# Changing a minibinder against Campylobacter beta-lactamase

The target was a beta-lactamase from Campylobacter.

Target sequence: MKKILVLATALFALNAMANENLDKANELYAKKNFNEAYLAFNKACGEGEKKACTMNAIMLFNGDGVAKDRAQAEKIFTKMCDENEGMACEKLGEMTAYGLIKDKDDNEAKSEEKAKALFKKACDNGYKPACDFVTK

Starting binder sequence: MTEEQKAVLELIKDDDFVDRMNNKEIPDRYMRVLLRIFYVYKDISEKIRSKIRKIMKKYVKKL

Computed backbone of the complex, before any changes:
Amino acid sequence: MKKILVLATALFALNAMANENLDKANELYAKKNFNEAYLAFNKACGEGEKKACTMNAIMLFNGDGVAKDRAQAEKIFTKMCDENEGMACEKLGEMTAYGLIKDKDDNEAKSEEKAKALFKKACDNGYKPACDFVTK
Amino acid sequence: MTEEQKAVLELIKDDDFVDRMNNKEIPDRYMRVLLRIFYVYKDISEKIRSKIRKIMKKYVKKL
Repeated sequence: MKKILVLATALFALNAMANENLDKANELYAKKNFNEAYLAFNKACGEGEKKACTMNAIMLFNGDGVAKDRAQAEKIFTKMCDENEGMACEKLGEMTAYGLIKDKDDNEAKSEEKAKALFKKACDNGYKPACDFVTK
Repeated sequence: MTEEQKAVLELIKDDDFVDRMNNKEIPDRYMRVLLRIFYVYKDISEKIRSKIRKIMKKYVKKL
């Protein structure tokens, strides 16, 4: 019982720290302190907060406080979506739907099918804004 | 369909409005609404789907 309580307390403290770092990074981003936001998201990402990893990729995609790098952003979105981070799946779905990501042999119907699957994965993994794509 | 979705759908039926939209005049919010219309509602006509695809292609050029 004492070992279980110590482990639970440690896990709670680690989770609380990761959430606080993500909250700080989101606040900096909302204030458009992009250089500081990028560093804060990177720290939270390294501590296991997958949403922060996705936010770093969004900042790379837009060039927010970092040099624009859409190829690297796509790699990170792909990795995070494979790890079931729902927001990353949504971003891949949008990129696929708009035609930014397309396999060489895909026609429009195939790309639409892939985008739909990514929106469903986003919804299933807790990114509720994507659930509008699934429920109709 | 939401009131916002209905309003955006009516705007894109107007060919003059669509022609006046260009990459820099297409707000990101409109694009997210158009995506939902496109993927959610089975009963929109292929004419409307084709218009939305055209708008998506213009939007991509802005990105």

Every structure and every effect on binding described here was computed rather than measured in an experiment.

## The binder's helices against target Tyr98 and Phe133

The first mutant, Y39F, was worth a look because it left predicted binding about where it started. Tyr39, in the binder's second helix, lay among target Ala97, Glu112, Ala115, Lys116, Phe119 and Phe133. Phenylalanine, which is tyrosine without the hydroxyl, kept all of these neighbours except Ala115. This suggested that the ring did most of the work, fitting against aromatic side chains and the carbon stems of charged ones. The starting design remained the best so far.

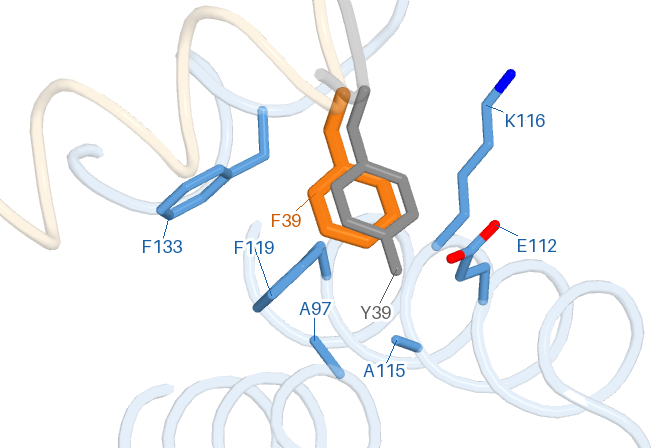
Y39F among target Ala97, Glu112, Ala115, Lys116, Phe119 and Phe133, with the old side chain in gray, the new one in orange and the target's residues in blue. The close-ups each come from a single predicted structure, whose polar contacts are dashed; some don't hold up in repeat predictions, and the text doesn't count them.

The predicted effect of M56F on binding, judged against the starting design, was an improvement. Met56, in the binder's third helix, rested against target Tyr98, and phenylalanine kept that partner. A rigid ring may have covered the tyrosine better than a flexible methionine did. Elsewhere, the binder's terminal Leu63 settled against target Arg70. M56F was carried forward.

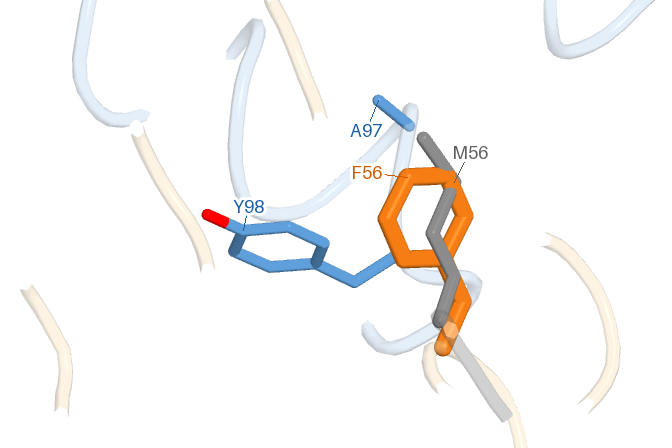
M56F beside target Ala97 and Tyr98.

Relative to this new best design, Y39F, tried again, made the modelled interaction neither stronger nor weaker. Here binder Tyr39 touched target Ala97, Glu112, Phe119 and Phe133, and phenylalanine reached Ala115 and Lys116 as well, while binder Leu63 lost its packing against target Arg70. The hydroxyl again seemed dispensable, but removing it brought no clear benefit, and Tyr39 stayed.

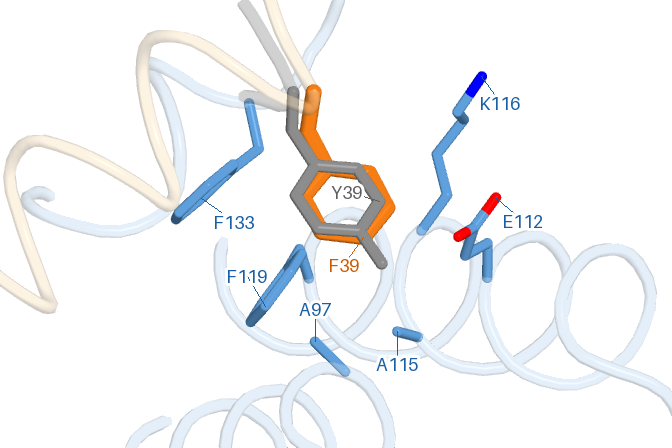
Y39F with target Ala97, Glu112, Ala115, Lys116, Phe119 and Phe133.

Given Y59V, the binder was expected to bind the target worse. Tyr59 sat about a turn from Phe56 in the binder's third helix and also leaned on target Tyr98. The valine mutant could not be placed reliably on the target, so there were no new contacts to compare. Valine was plausibly too short to replace a ring there, and its branching next to the backbone also suits a helix poorly. Tyr59 was retained.

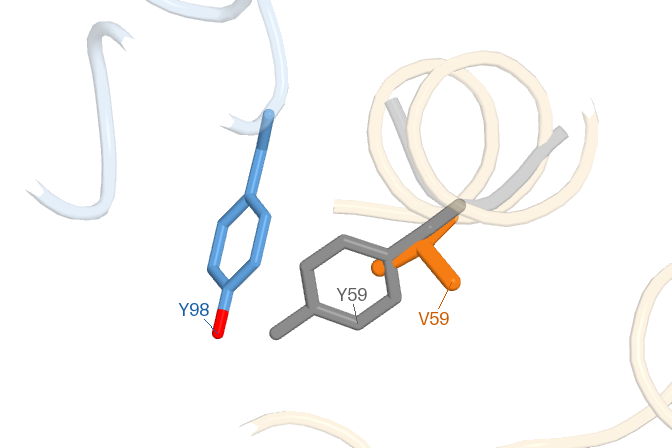
Y59V next to target Tyr98.

## The second helix along target Glu90, Glu94 and Asp132

With R36A made, the binder was predicted to bind better. Arg36, in its second helix, had formed a salt bridge with target Asp132, hydrogen-bonded to the backbone of Pro129 and touched Phe133. Alanine kept only the Phe133 contact. However, binder Arg32 gained salt bridges with target Glu90 and Glu94, as it had in the starting design, and a contact with Phe133, while binder Tyr39 lost its contact with that ring.

One reading was that a small, helix-favoring alanine let the helix settle in a way that suited Arg32. Salt bridges carry a cost in shedding water and immobilizing long side chains, so they are not always a net gain. R36A joined M56F in the best design so far.

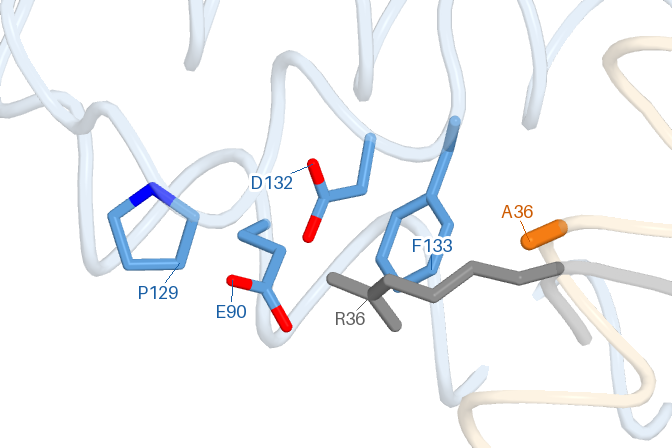
R36A with target Glu90, Pro129, Asp132 and Phe133.

Carrying R32I, the design was computed to be a far weaker binder than the best so far. Arg32, in the binder's second helix, had paired with target Glu90 and Glu94 and lain against Phe133. No trustworthy arrangement of the complex emerged with isoleucine. The change removed a positive charge, but it also replaced a long, flexible chain with a short one branched at the beta carbon. That shape may have fitted badly, although this mutant alone could not separate shape from charge. Arg32 was kept.

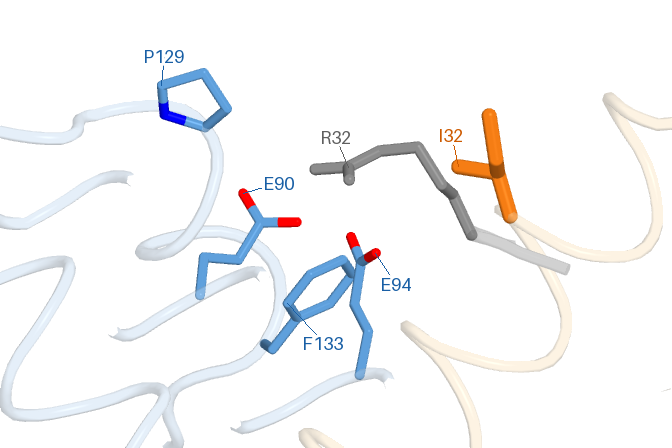
R32I laid onto the earlier design's pose, with target Glu90, Glu94, Pro129 and Phe133.

V40G deserved attention because it improved predicted binding. Val40, in the binder's second helix, had pressed against target Phe133, whereas glycine only grazed the stretch from Asp132 to Lys136. The gains appeared nearby: binder Leu35 met target Glu94, binder Tyr39 regained target Phe133, and binder Tyr41 reached target Lys136. Glycine usually destabilizes a helix, so the benefit perhaps came from removing a branched side chain that had hindered its neighbours' approach. V40G was carried forward with M56F and R36A.

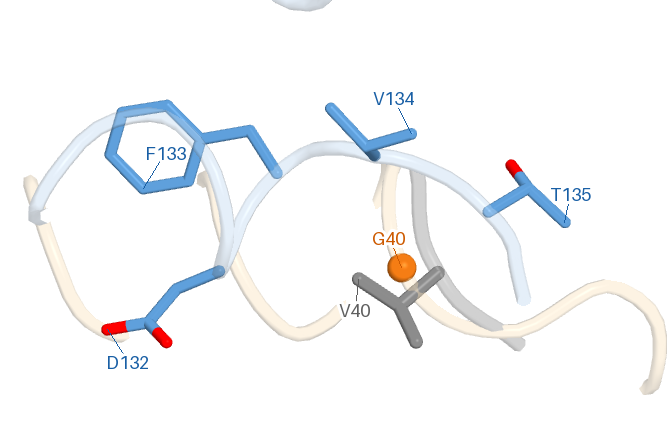
V40G alongside target Asp132, Phe133, Val134 and Thr135.

## The edges near target Arg70, Glu112 and Lys136

The computed effect of L63Y, judged against the best design so far, was a large reduction in binding. Leu63, in the loop ending the binder, had touched target Phe61 while its backbone hydrogen-bonded to target Arg70. The tyrosine mutant's position on the target was too uncertain for its contacts to be read. A longer, rigid side chain with a polar tip may have been hard to accommodate where leucine had fitted. The change was dropped.

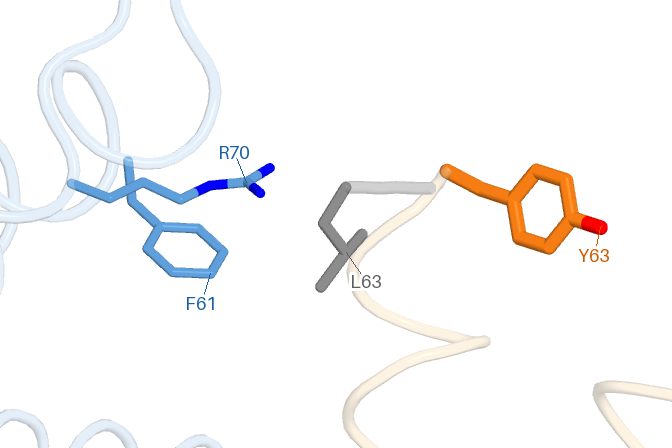
L63Y laid onto the earlier design's pose, near target Phe61 and Arg70.

Relative to the best design so far, F38Y left the predicted interaction about as strong. Phe38, in the binder's second helix, lay against target Glu112. Tyrosine preserved that contact and added a hydrogen bond to the same glutamate, but binder Arg53 lost its salt bridge to it. One polar interaction appeared to have been traded for another, a reminder to check what a target residue is already doing before counting a new bond as a gain. Phe38 stayed.

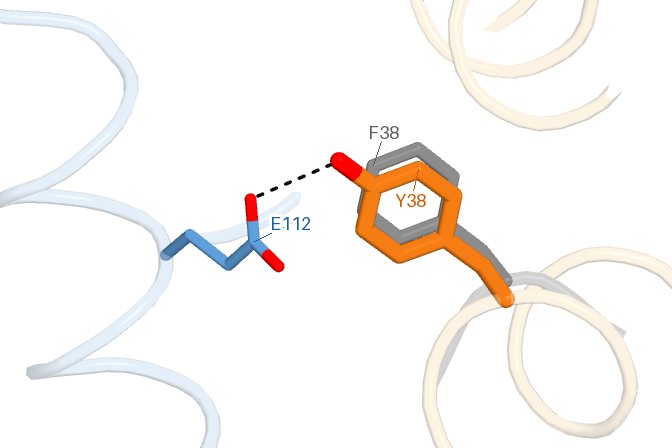
F38Y beside target Glu112.

Given G40H, the binder was expected to bind much as before. Where its Gly40 had only skimmed the target, histidine hydrogen-bonded to the backbone of target Val134, rested against Lys136 and shared a backbone-to-backbone hydrogen bond with that lysine. The added contacts did not explain the unchanged outcome, though such bonds may simply replace those made with water. The position evidently had room for a larger residue, which suggested that valine's drawback had been its shape more than its size. Gly40 was retained.

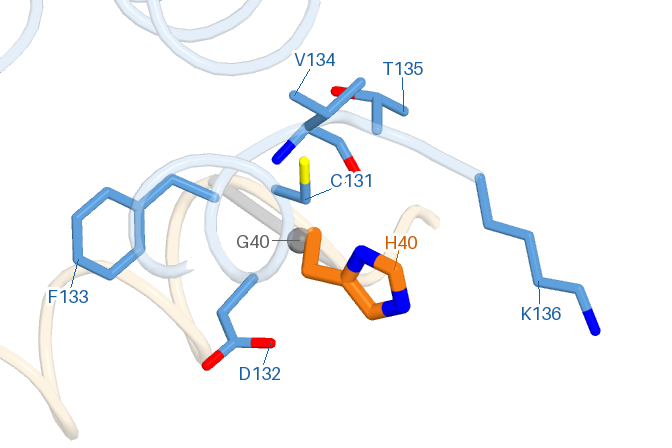
G40H with the target stretch from Cys131 to Lys136.

## Around target Tyr98 and Leu100

With F56D made, the binder was predicted to bind far worse. Phe56, in its third helix, had covered part of target Tyr98, and the aspartate mutant yielded no dependable model of the complex. Aspartate is short and charged, offers little surface to a ring and is costly to remove from water. Taken together, the ranking of phenylalanine above methionine and the steep fall with aspartate pointed to a need for a sizeable nonpolar side chain. Phe56 stayed.

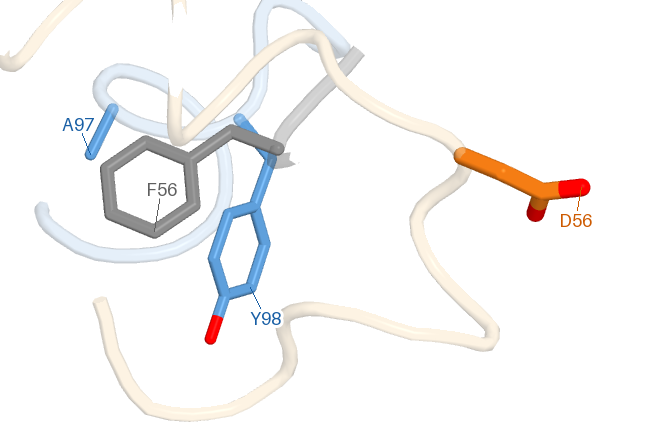
F56D laid onto the earlier design's pose, beside target Ala97 and Tyr98.

Carrying P27L, the design was modelled as a stronger binder than the best so far. Neither proline nor leucine at this position, early in the binder's second helix, made a lasting contact with the target. Farther away, binder Leu63 gained a contact with target Leu100, and binder Tyr41 lost its contact with target Lys136. Replacing proline frees the backbone and restores an amide hydrogen, which might have adjusted how the helices sat, but the contacts gave no clear explanation. P27L was carried forward with the earlier accepted changes.

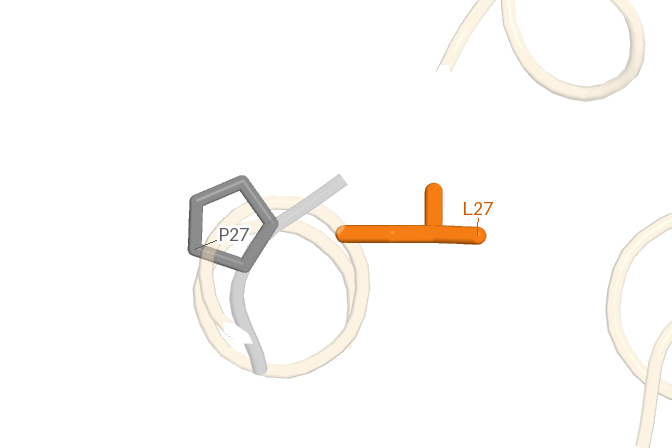
P27L in the binder, with no target residue close enough to be drawn.

L63F merited a look because it impaired predicted binding. In the best design so far, the binder's terminal Leu63 nestled against target Leu100. Phenylalanine lost that contact and showed only a backbone hydrogen bond to target Arg70, which required no particular side chain. Since tyrosine had also fared worse here, in an earlier design, the hydroxyl was unlikely to be the whole problem, and the site seemed to prefer an aliphatic side chain to a flat ring. Leu63 was kept.

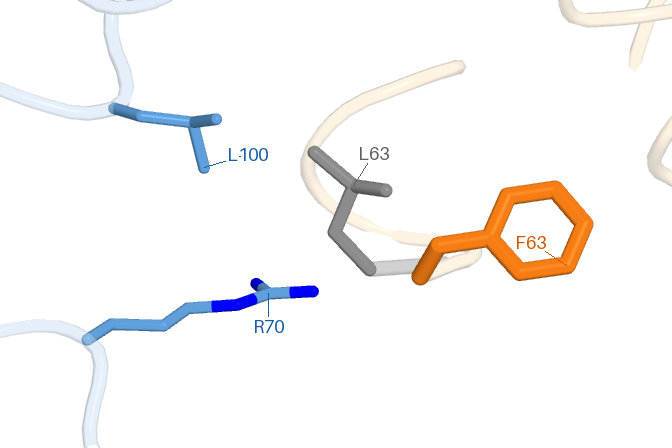
L63F with target Arg70 and Leu100.

## Where target Glu90 and Glu94 meet the aromatic patch

The effect of L35K on modelled binding, judged against the best design so far, was a reduction. Leu35, in the binder's second helix, sat among target Glu94, Tyr98, Phe119 and Phe133. Lysine formed salt bridges with Glu90 and Glu94 and still touched the phenylalanines, but no longer met Tyr98. Binder Met31 also lost target Tyr98, and binder Val60 lost target Leu100.

The charges looked more favorable, especially as binder Arg32 no longer sat close to the similarly charged target Lys91. The lost nonpolar packing apparently mattered more, and Leu35 was retained.

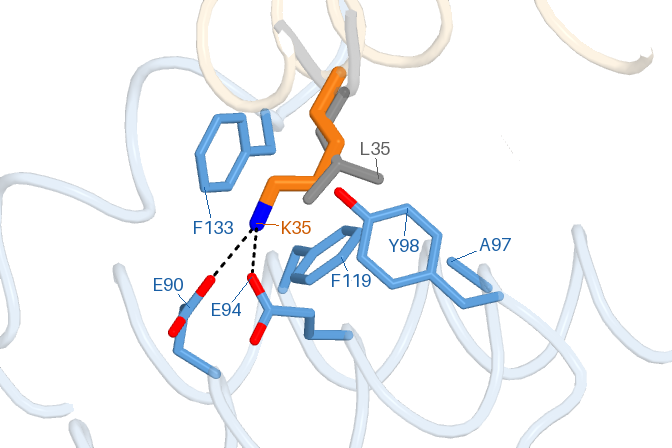
L35K among target Glu90, Glu94, Ala97, Tyr98, Phe119 and Phe133.

Compared with the best design so far, Y59F made the computed interaction neither stronger nor weaker. Phenylalanine at this position in the binder's third helix leaned on target Tyr98 just as tyrosine had. Set beside the poorer result with valine, this implied that the ring mattered and the hydroxyl added little. Tyr59 stayed.

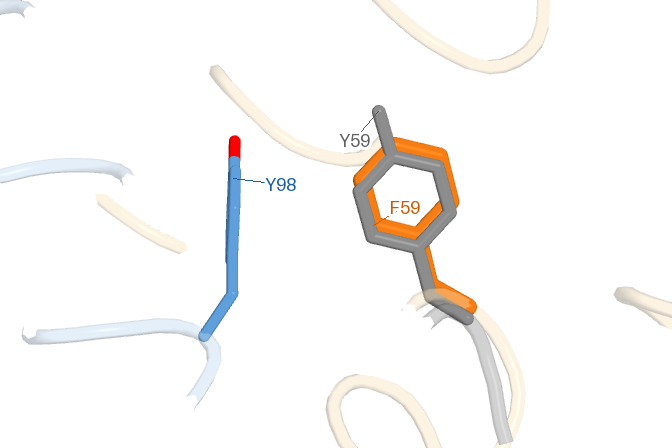
Y59F next to target Tyr98.

Given R32M, the binder was expected to bind about equally well. Methionine gave up arginine's salt bridges with target Glu90 and Glu94, but it also removed the positive charge near target Lys91 and lay against Glu94 and Phe133. Binder Gly40 gained a backbone-to-backbone hydrogen bond with target Lys136. These gains and losses may have balanced. Because an uncharged residue was tolerated, the large fall with isoleucine looked more like a matter of shape than of lost charge, although the two changes were made in different designs. Arg32 was kept.

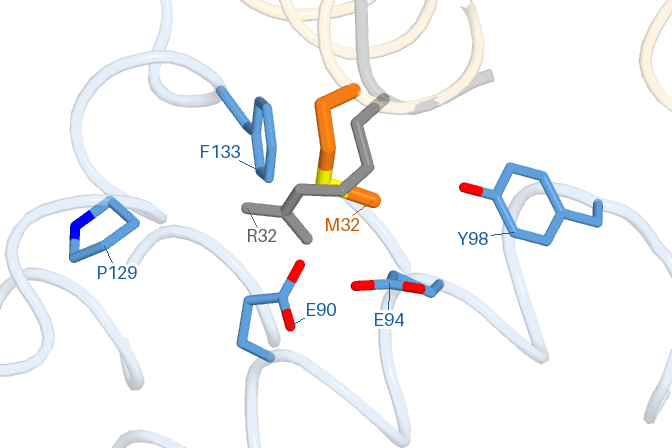
R32M with target Glu90, Glu94, Tyr98, Pro129 and Phe133.

## The interface as a whole

The best design overall carried P27L/R36A/V40G/M56F. It was predicted to bind far better than the starting design, and its interface was modelled with confidence.

Final binder sequence: MTEEQKAVLELIKDDDFVDRMNNKEILDRYMRVLLAIFYGYKDISEKIRSKIRKIFKKYVKKL

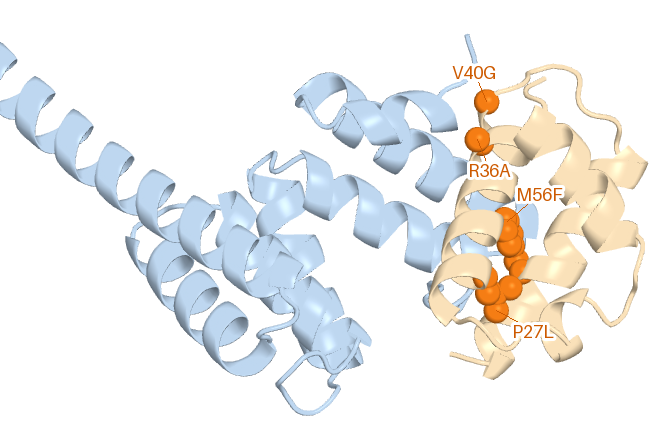
The whole final complex, with the target in pale blue, the binder in pale orange and the side chains that differ from the start as orange spheres.

The predictions favored a binder that covered the target's aromatic patch of Tyr98, Phe119 and Phe133 with nonpolar side chains. On the binder's second helix, this meant leucine at 35 and either tyrosine or phenylalanine at 39. On its third helix, it meant phenylalanine at 56 and either ring at 59, followed by leucine at 63 in the terminal loop, against target Leu100. Binder Met31 and Val60 also touched target Tyr98, and binder Arg53 and Lys57 paired with target Glu112 and Glu108 respectively, though none of these positions was varied.

Near target Phe133, the predictions favored alanine over arginine at binder position 36, and glycine over valine at 40, where histidine did about as well as glycine. Position 32 suited a long, flexible side chain, either arginine or methionine, and 38 accepted phenylalanine or tyrosine. Leucine was preferred to proline at 27 despite making no steady contact.

The choices predicted to weaken binding were a charge in place of nonpolar packing at binder position 35 or 56, a beta-branched residue at 32, 40 or 59, and an aromatic ring at 63. Extra hydrogen bonds and salt bridges were not enough in themselves, and the predictions favored keeping the close fit over the target's aromatic patch.